# Side-chain replacements in a minibinder against CheW

The target was the chemotaxis protein CheW, from Bacillota.

Target sequence: MNEQKFVIFRLETEEYALDILKVQGIERMLPITRVPKTPNFVEGVCNLRGSIVPVVDLRQRFNLPKKENDDNTRIIVVSLADVKVGLIVDSANDVITLKSEDIEPTPSVIDSIDTKFISGVGKLGERLIIILDLEKILNKEEIVEIKEIEK

Starting minibinder sequence: SEQERIRDEIRDFIEDYLENNDVEDFLRNAADYFGIPIENIDADDFDEDDDVNFFLGREGDLAVVLRIPGVEPQVVDVPAEEFLRFLRELLRQQ

Predicted starting complex, target first:
């Protein structure tokens, strides 16, 4: 039976999952330099070990209420297309394995976020975990804009 | 927290190793320890895109992702204490 590994993060009261193979790392908050004329969910760029990485606030991307950063706030660095993008999340401190039989199709309605971002819902005991489709979080035009920030 | 301390210890060991060794040495040793075949990969094929990432779960289980040239990324489950023993052995061999 096929198994898949996920990095787990939180926004508000919900747990979300990203394919571990798309995650490059999880960082504590780094200094972020704002970049003018970007979409509101783009916080700016940070310097990650010499590389300039654009940073996206997932609460803003998902139209969730803003939250001040605290000691639990993390930047999840992901690979999307051929660029690295940092994702600001409330916390990221777990990794799980799910069998395909424990992953259900996306329901037609989820109260927390637009279902267009979701590839499925995982069950792990009592936990329900929203599995994100990383390729749907940013569309092709947004990826092009983000690539221009790196230059 | 205890999870953060373990995570920091693993990071510190890897950083210490890489001060005197390149990432190719690390990836070859990790692949050997975990039984991942990399025999067809020349030293010249390693570049800055090669790396190791690790992700610590709530129960002390560790997922290690090895990104080796010419091979699909490898994901290995290991108890954090076992991975720390591997790292200590690598440093002892210096």
């Amino acid at each position: 039976m096929n198994e898949q590994k996920f990095v787990i993060f939180r926004l508000e009261t919900e747990e979300y999952a990203l394919d571990i193979l798309k995650v490059q790392g999880i960082e504590r908050m780094l200094p972020i330099t704002r970049v003018p004329k970007t979409p509101n969910f783009v916080e700016g760029v940070c310097n990650l070990r010499g590389s300039i990485v654009p940073v996206v606030d997932l609460r803003q991307r998902f139209n969730l209420p803003k939250k001040e950063n605290d000691d639990n706030t993390r930047i999840i660095v992901v690979s999307l297309a051929d660029v690295k993008v940092g994702l600001i999340v409330d916390s990221a401190n777990d990794v799980i394995t799910l069998k395909s039989e424990d992953i259900e199709p996306t329901p037609s309605v989820i109260d927390s976020i637009d279902t267009k971002f979701i590839s499925g819902v995982g069950k792990l005991g009592e936990r329900l975990i929203i599995i994100l489709d990383l390729e749907k979080i940013l569309n092709k035009e947004e990826i092009v804009e983000i690539k221009e920030i790196e230059k | 927290s205890e999870q953060e301390r373990i995570r920091d210890e693993i990071r510190d060991f890897i950083e210490d190793y890489l001060e005197n060794n390149d990432v190719e040495d690390f990836l070859r040793n990790a692949a050997d320890y975990f039984g991942i075949p990399i025999e067809n990969i020349d030293a010249d094929d390693f570049d800055e895109d090669d790396d190791v990432n690790f992700f610590l779960g709530r129960e002390g289980d560790l997922a290690v992702v090895l990104r080796i040239p010419g091979v699909e990324p490898q994901v290995v489950d290991v108890p954090a204490e076992e991975f720390l023993r591997f790292l200590r052995e690598l440093l002892r061999q210096q």

All structures and binding effects described here came from computation, and none was measured.

## D8→V and R67→Y

Each mutant was compared with the reference, the best design so far, which at first was the starting sequence. The first carried two replacements. In the binder's first helix, D8 had formed a salt bridge with target R28, and in its second strand, R67 had hydrogen-bonded to the backbone of target L21 and V23.

Predicted binding was reduced, and both replacements were dropped. The mutant could not be placed reliably on CheW. Valine has no charge and tyrosine cannot reproduce arginine's array of hydrogen-bond donors, so either change could have been responsible.

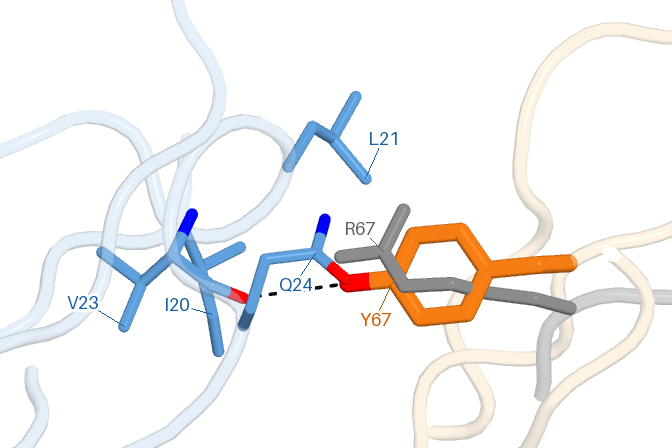
The binder's R67→Y site, with the old side chain in gray, the new one in orange, and target I20, L21, V23 and Q24 in blue. Here and below, any dashes link polar atoms that lie close in one sampled model; some don't hold up in repeat predictions, and the text doesn't count them.

## V65→K

Binder V65, in the second strand, had rested against target I20. With lysine there, the mutant scored far below the reference and was discarded.

No dependable binding arrangement emerged. The likely difficulty was bringing a charge against a hydrocarbon side chain, where it would lose surrounding water and get little in return.

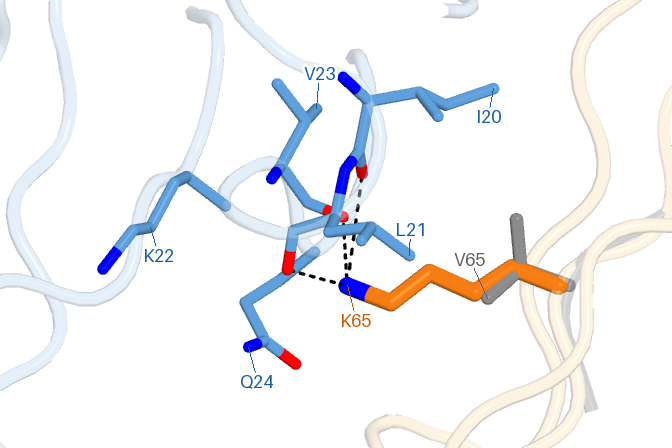
V65→K beside the target stretch from I20 to Q24.

## L56→I

In the binder's first strand, L56 had only grazed target N93, D94 and V95. Its isomer isoleucine gave a much poorer predicted binder, so leucine stayed.

The modelled complex was uncertain, and leucine's faint contacts did not explain so large a loss. Isoleucine branches closer to the backbone, which may have disturbed the binder's own packing around this strand.

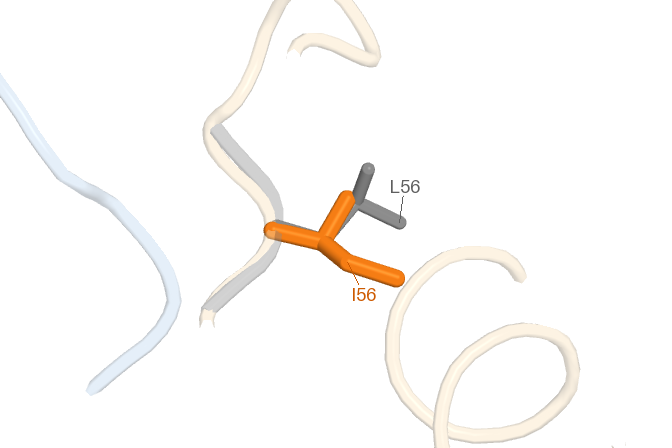
L56→I in the binder, with no target residue near enough to be drawn.

## L56→Y and R58→T

This mutant changed L56, with its glancing contacts, together with R58 in the following loop. Binder R58 had formed salt bridges with target E15 and D94, and had also lain against D94 and made a backbone hydrogen bond to it. The like charges of target R10 and R127 were nearby.

The pair came out far behind in the prediction and was rejected. No trustworthy pose was found. Threonine could not have kept the salt bridges, but tyrosine may also have mattered, given how sensitive position 56 had been on its own.

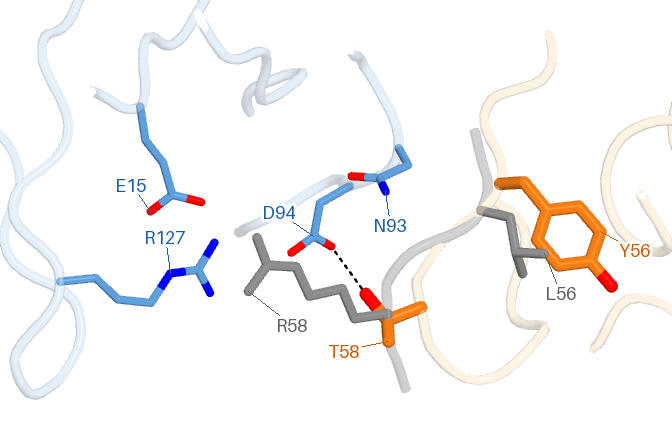
R58→T and L56→Y with target E15, N93, D94 and R127.

## Q3→G

Near the start of the first helix, binder Q3 had hydrogen-bonded to the backbone of target N93. The glycine mutant was predicted to bind worse, and the reference stood.

G3 made no lasting contact with CheW, and binder R11 now lay near another positive residue, target R49. The missing hydrogen bond may have contributed, as may glycine's tendency to loosen a helix.

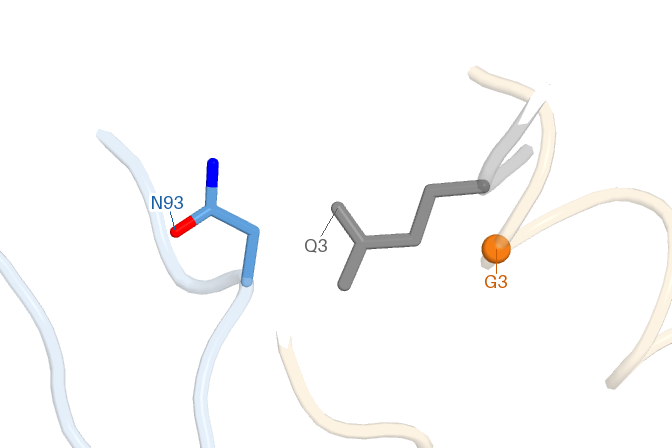
Q3→G next to target N93.

## G57→R

Binder G57, in the first strand, had made only slight contact with target N93, D94 and V95. Replacing it with arginine reduced predicted binding, so glycine was retained.

The mutant's position on the target was unresolved. Although target D94 offered an opposite charge nearby, there was probably too little room for a large side chain where this strand approached CheW.

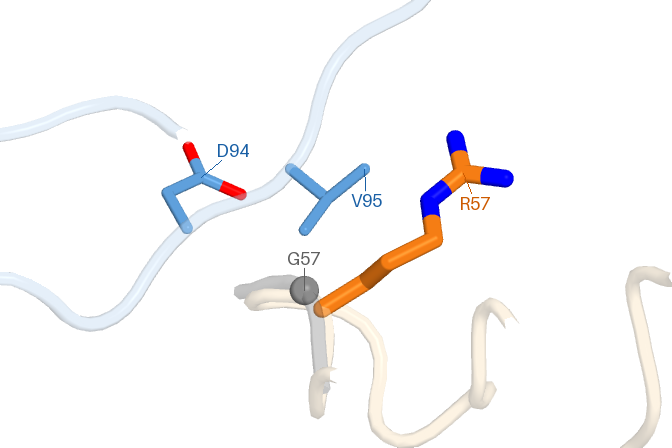
G57→R with target D94 and V95.

## D77→Y

From the third strand, binder D77 had made a salt bridge with target K5. The tyrosine mutant scored below the reference and was set aside.

Its contacts could not be read with confidence. A neutral ring cannot pair with lysine as a carboxylate does, which made loss of the salt bridge the simplest explanation.

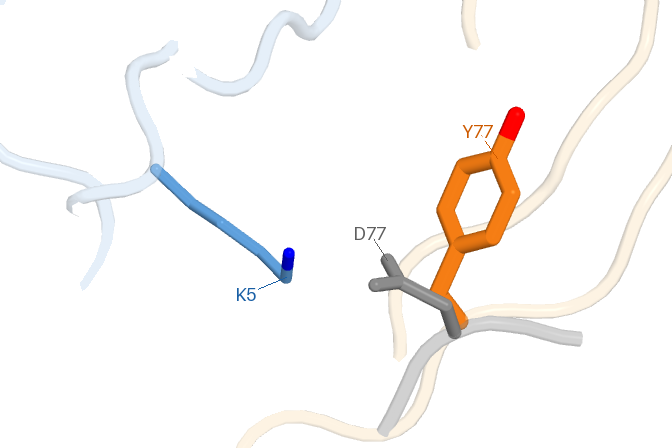
D77→Y beside target K5.

## E4→H

Binder E4, in the first helix, had formed a salt bridge with target R74. With histidine in its place, the design came out behind in the prediction and was not kept.

H4 lay against target R28 and R74 and hydrogen-bonded to both. Binder Q3 settled against target N93, and binder R58 was no longer close to target R10. However, binder D8 lost its salt bridge with target R28, and binder R11 approached the like charge of target R49. The added contacts apparently did not make up for the lost charge pairs.

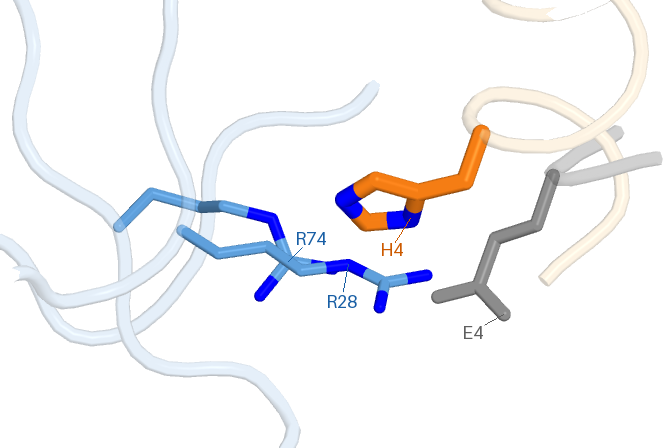
E4→H with target R28 and R74.

## F55→Y

In the first strand, binder F55 had nestled among target V7, I20, V23, I26 and V95. Tyrosine added a single hydroxyl to that ring. The result was a poorer predicted binder, and phenylalanine stayed.

The prediction settled on no reliable complex. Those target side chains were all hydrophobic, so the hydroxyl probably faced crowding or burial without a good hydrogen-bond partner.

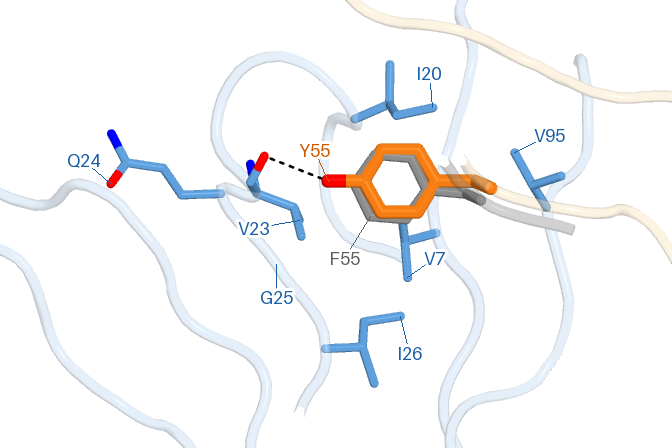
F55→Y among target residues including V7, I20, V23, I26 and V95.

## R7→E and I36→V

Binder R7, in the first helix, had just brushed target N93, while I36, in a binder loop, had no regular contact with CheW. With both replaced, predicted binding was essentially unchanged, and the reference was retained.

Neither E7 nor V36 engaged the target consistently. Both positions seemed to contribute little here, although opposing effects could not be excluded.

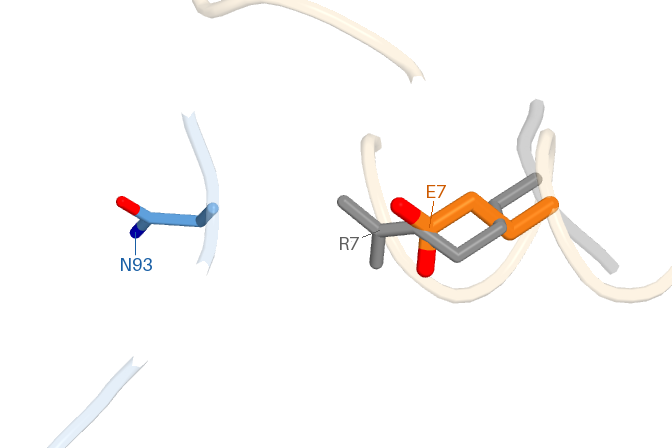
R7→E near target N93.

## R58→D

This replacement reversed the charge of binder R58, which had paired with target E15 and D94 while lying near target R10 and R127. The mutant was predicted to bind worse and was dropped.

D58 still lay against target D94 and kept the backbone hydrogen bond, but the salt bridges were gone and acid now faced acid. Elsewhere, binder A63 gained contact with target K5, and binder Q3 lost its hydrogen bond to target N93. Attraction to the target's acids evidently mattered more here than relief from its arginines.

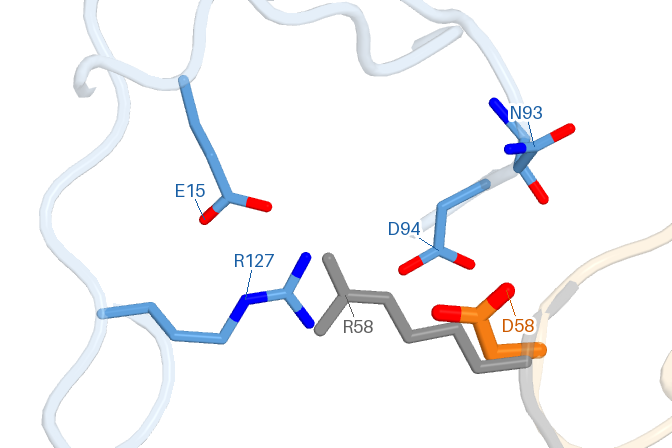
R58→D with target E15, N93, D94 and R127.

## E4→D

Binder E4, the salt-bridge partner of target R74, was shortened by one methylene group. Predicted binding improved, and the E4→D mutant became the reference.

D4 made the same salt bridge, so the contacts alone did not explain the gain. A shorter, less flexible side chain may have held the charge in place at lower cost. Together with the histidine result, this suggested that the position favored an acid.

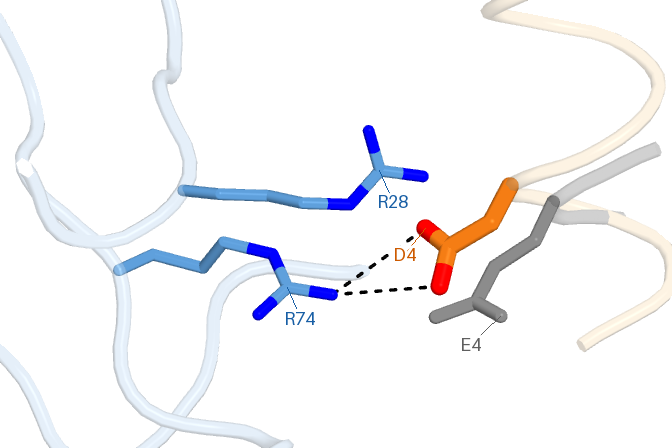
E4→D with target R28 and R74.

## G57→L and R67→L

Leucine was introduced at two binder strand positions. G57 had skimmed target N93, D94 and V95, and R67, in this reference, had hydrogen-bonded to the backbone of target L21.

Predicted binding was greatly reduced, and neither replacement was carried forward. No credible pose remained. Leucine may have crowded position 57, as suspected for arginine, and its side chain could offer no hydrogen bond at position 67. The two effects could not be separated.

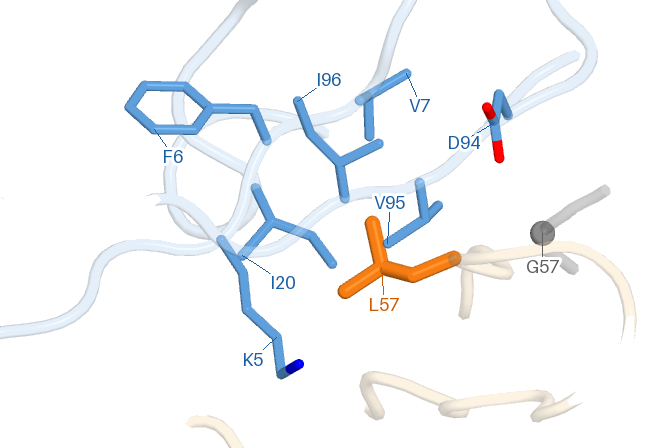
G57→L, overlaid on the reference's pose, with target residues including K5, V7, I20, D94 and V95.

## E81→Q

Binder E81, in the third helix, had no persistent partner on CheW. Converting its acid to an amide left predicted binding about the same, and the replacement was not adopted.

Q81 likewise stayed out of the interface, which probably explained the indifference to its charge. Binder A63 gained contact with target V95, without evident benefit.

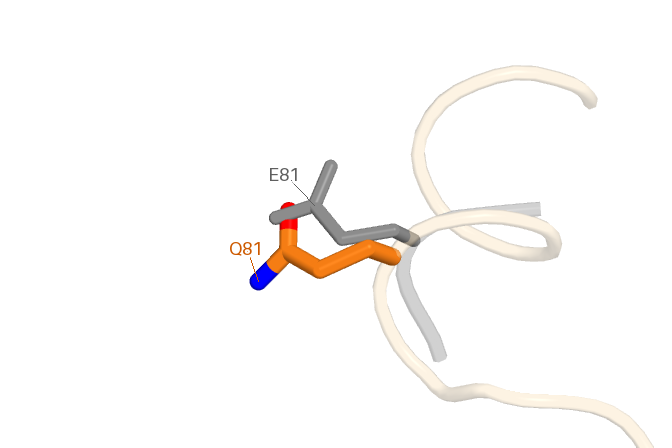
E81→Q, with no target residue close enough to show.

## V75→I

In the third strand, binder V75 had leaned against target K5. The isoleucine mutant scored above the reference and took its place, carrying E4→D along.

I75 kept the contact with K5 and also reached target L21, while a salt bridge between binder D50 and target K84 disappeared. The extra carbon probably helped by covering more hydrophobic surface.

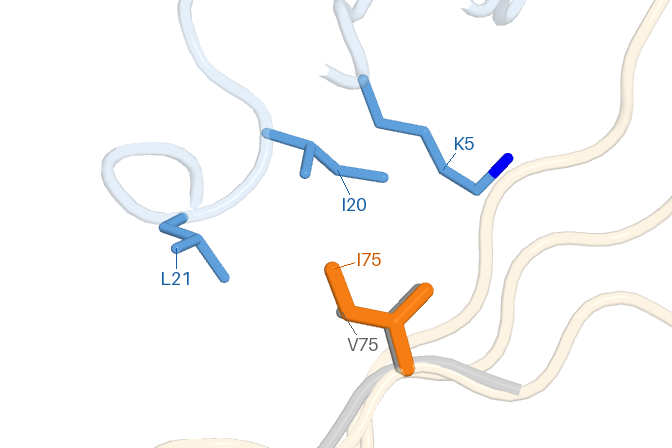
V75→I with target K5, I20 and L21.

## F13→L and D25→S

Neither F13, in the binder's first helix, nor D25, in its second, had been in sustained contact with CheW. The double mutant came out ahead in the prediction, and both replacements joined the reference.

L13 and S25 made no lasting target contacts either, so the interface offered no explanation. An effect on the binder's own packing or charge was possible, but neither replacement could be credited individually.

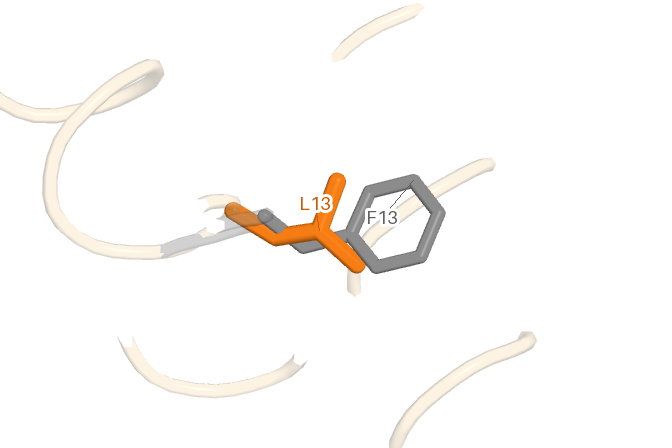
F13→L, with no target residue within drawing distance.

## D12→R

Binder D12, in the first helix, had no stable contact with the target. After this charge reversal, the mutant scored about level with the reference and was not kept.

R12 found no steady partner, and binder R7 lost a hydrogen bond to the backbone of target N93. Neither that bond nor the charge at position 12 appeared decisive.

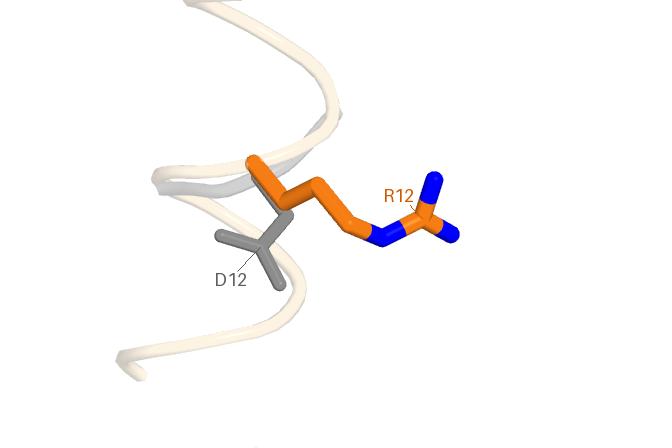
D12→R, with no target residue near enough to appear.

## The design with E4→D, F13→L, D25→S and V75→I

The best design overall combined these four replacements. It was predicted to bind far better than the starting design, and its interface was modelled with confidence.

Final sequence: SEQDRIRDEIRDLIEDYLENNDVESFLRNAADYFGIPIENIDADDFDEDDDVNFFLGREGDLAVVLRIPGVEPQIVDVPAEEFLRFLRELLRQQ

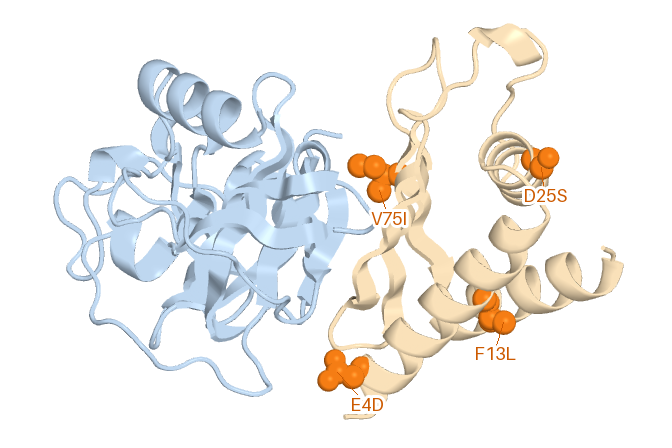
The whole final complex, with CheW in pale blue, the binder in pale orange, and the side chains that differ from the start as orange spheres.

## What the predictions favored against CheW

The predictions favored a hydrophobic center built on the binder's strands. F55 sat among target V7, I20, V23, I26 and V95, with binder V65 against I20 and binder A63 against V95. At binder position 75, isoleucine was preferred to valine and spanned target K5 and L21.

Around that center, they favored complementary charges. Binder D4, D8 and D77 faced target R74, R28 and K5, respectively, and binder R58 paired with target E15 and D94. Binder R11 also paired with target E27, while binder N53 and R67 hydrogen-bonded to the target backbone at Q24 and at L21 and V23. Support was weaker for D8 and R67, which were never changed alone, and R11, N53 and A63 were never varied.

The predictions disfavored a hydroxyl on the ring at binder position 55, lysine at 65, glycine at 3, and loss of the matching charge at 4, 58 or 77. They also favored leaving L56 and G57 alone: these residues hardly met the target, yet every mutant that altered either was predicted to bind worse.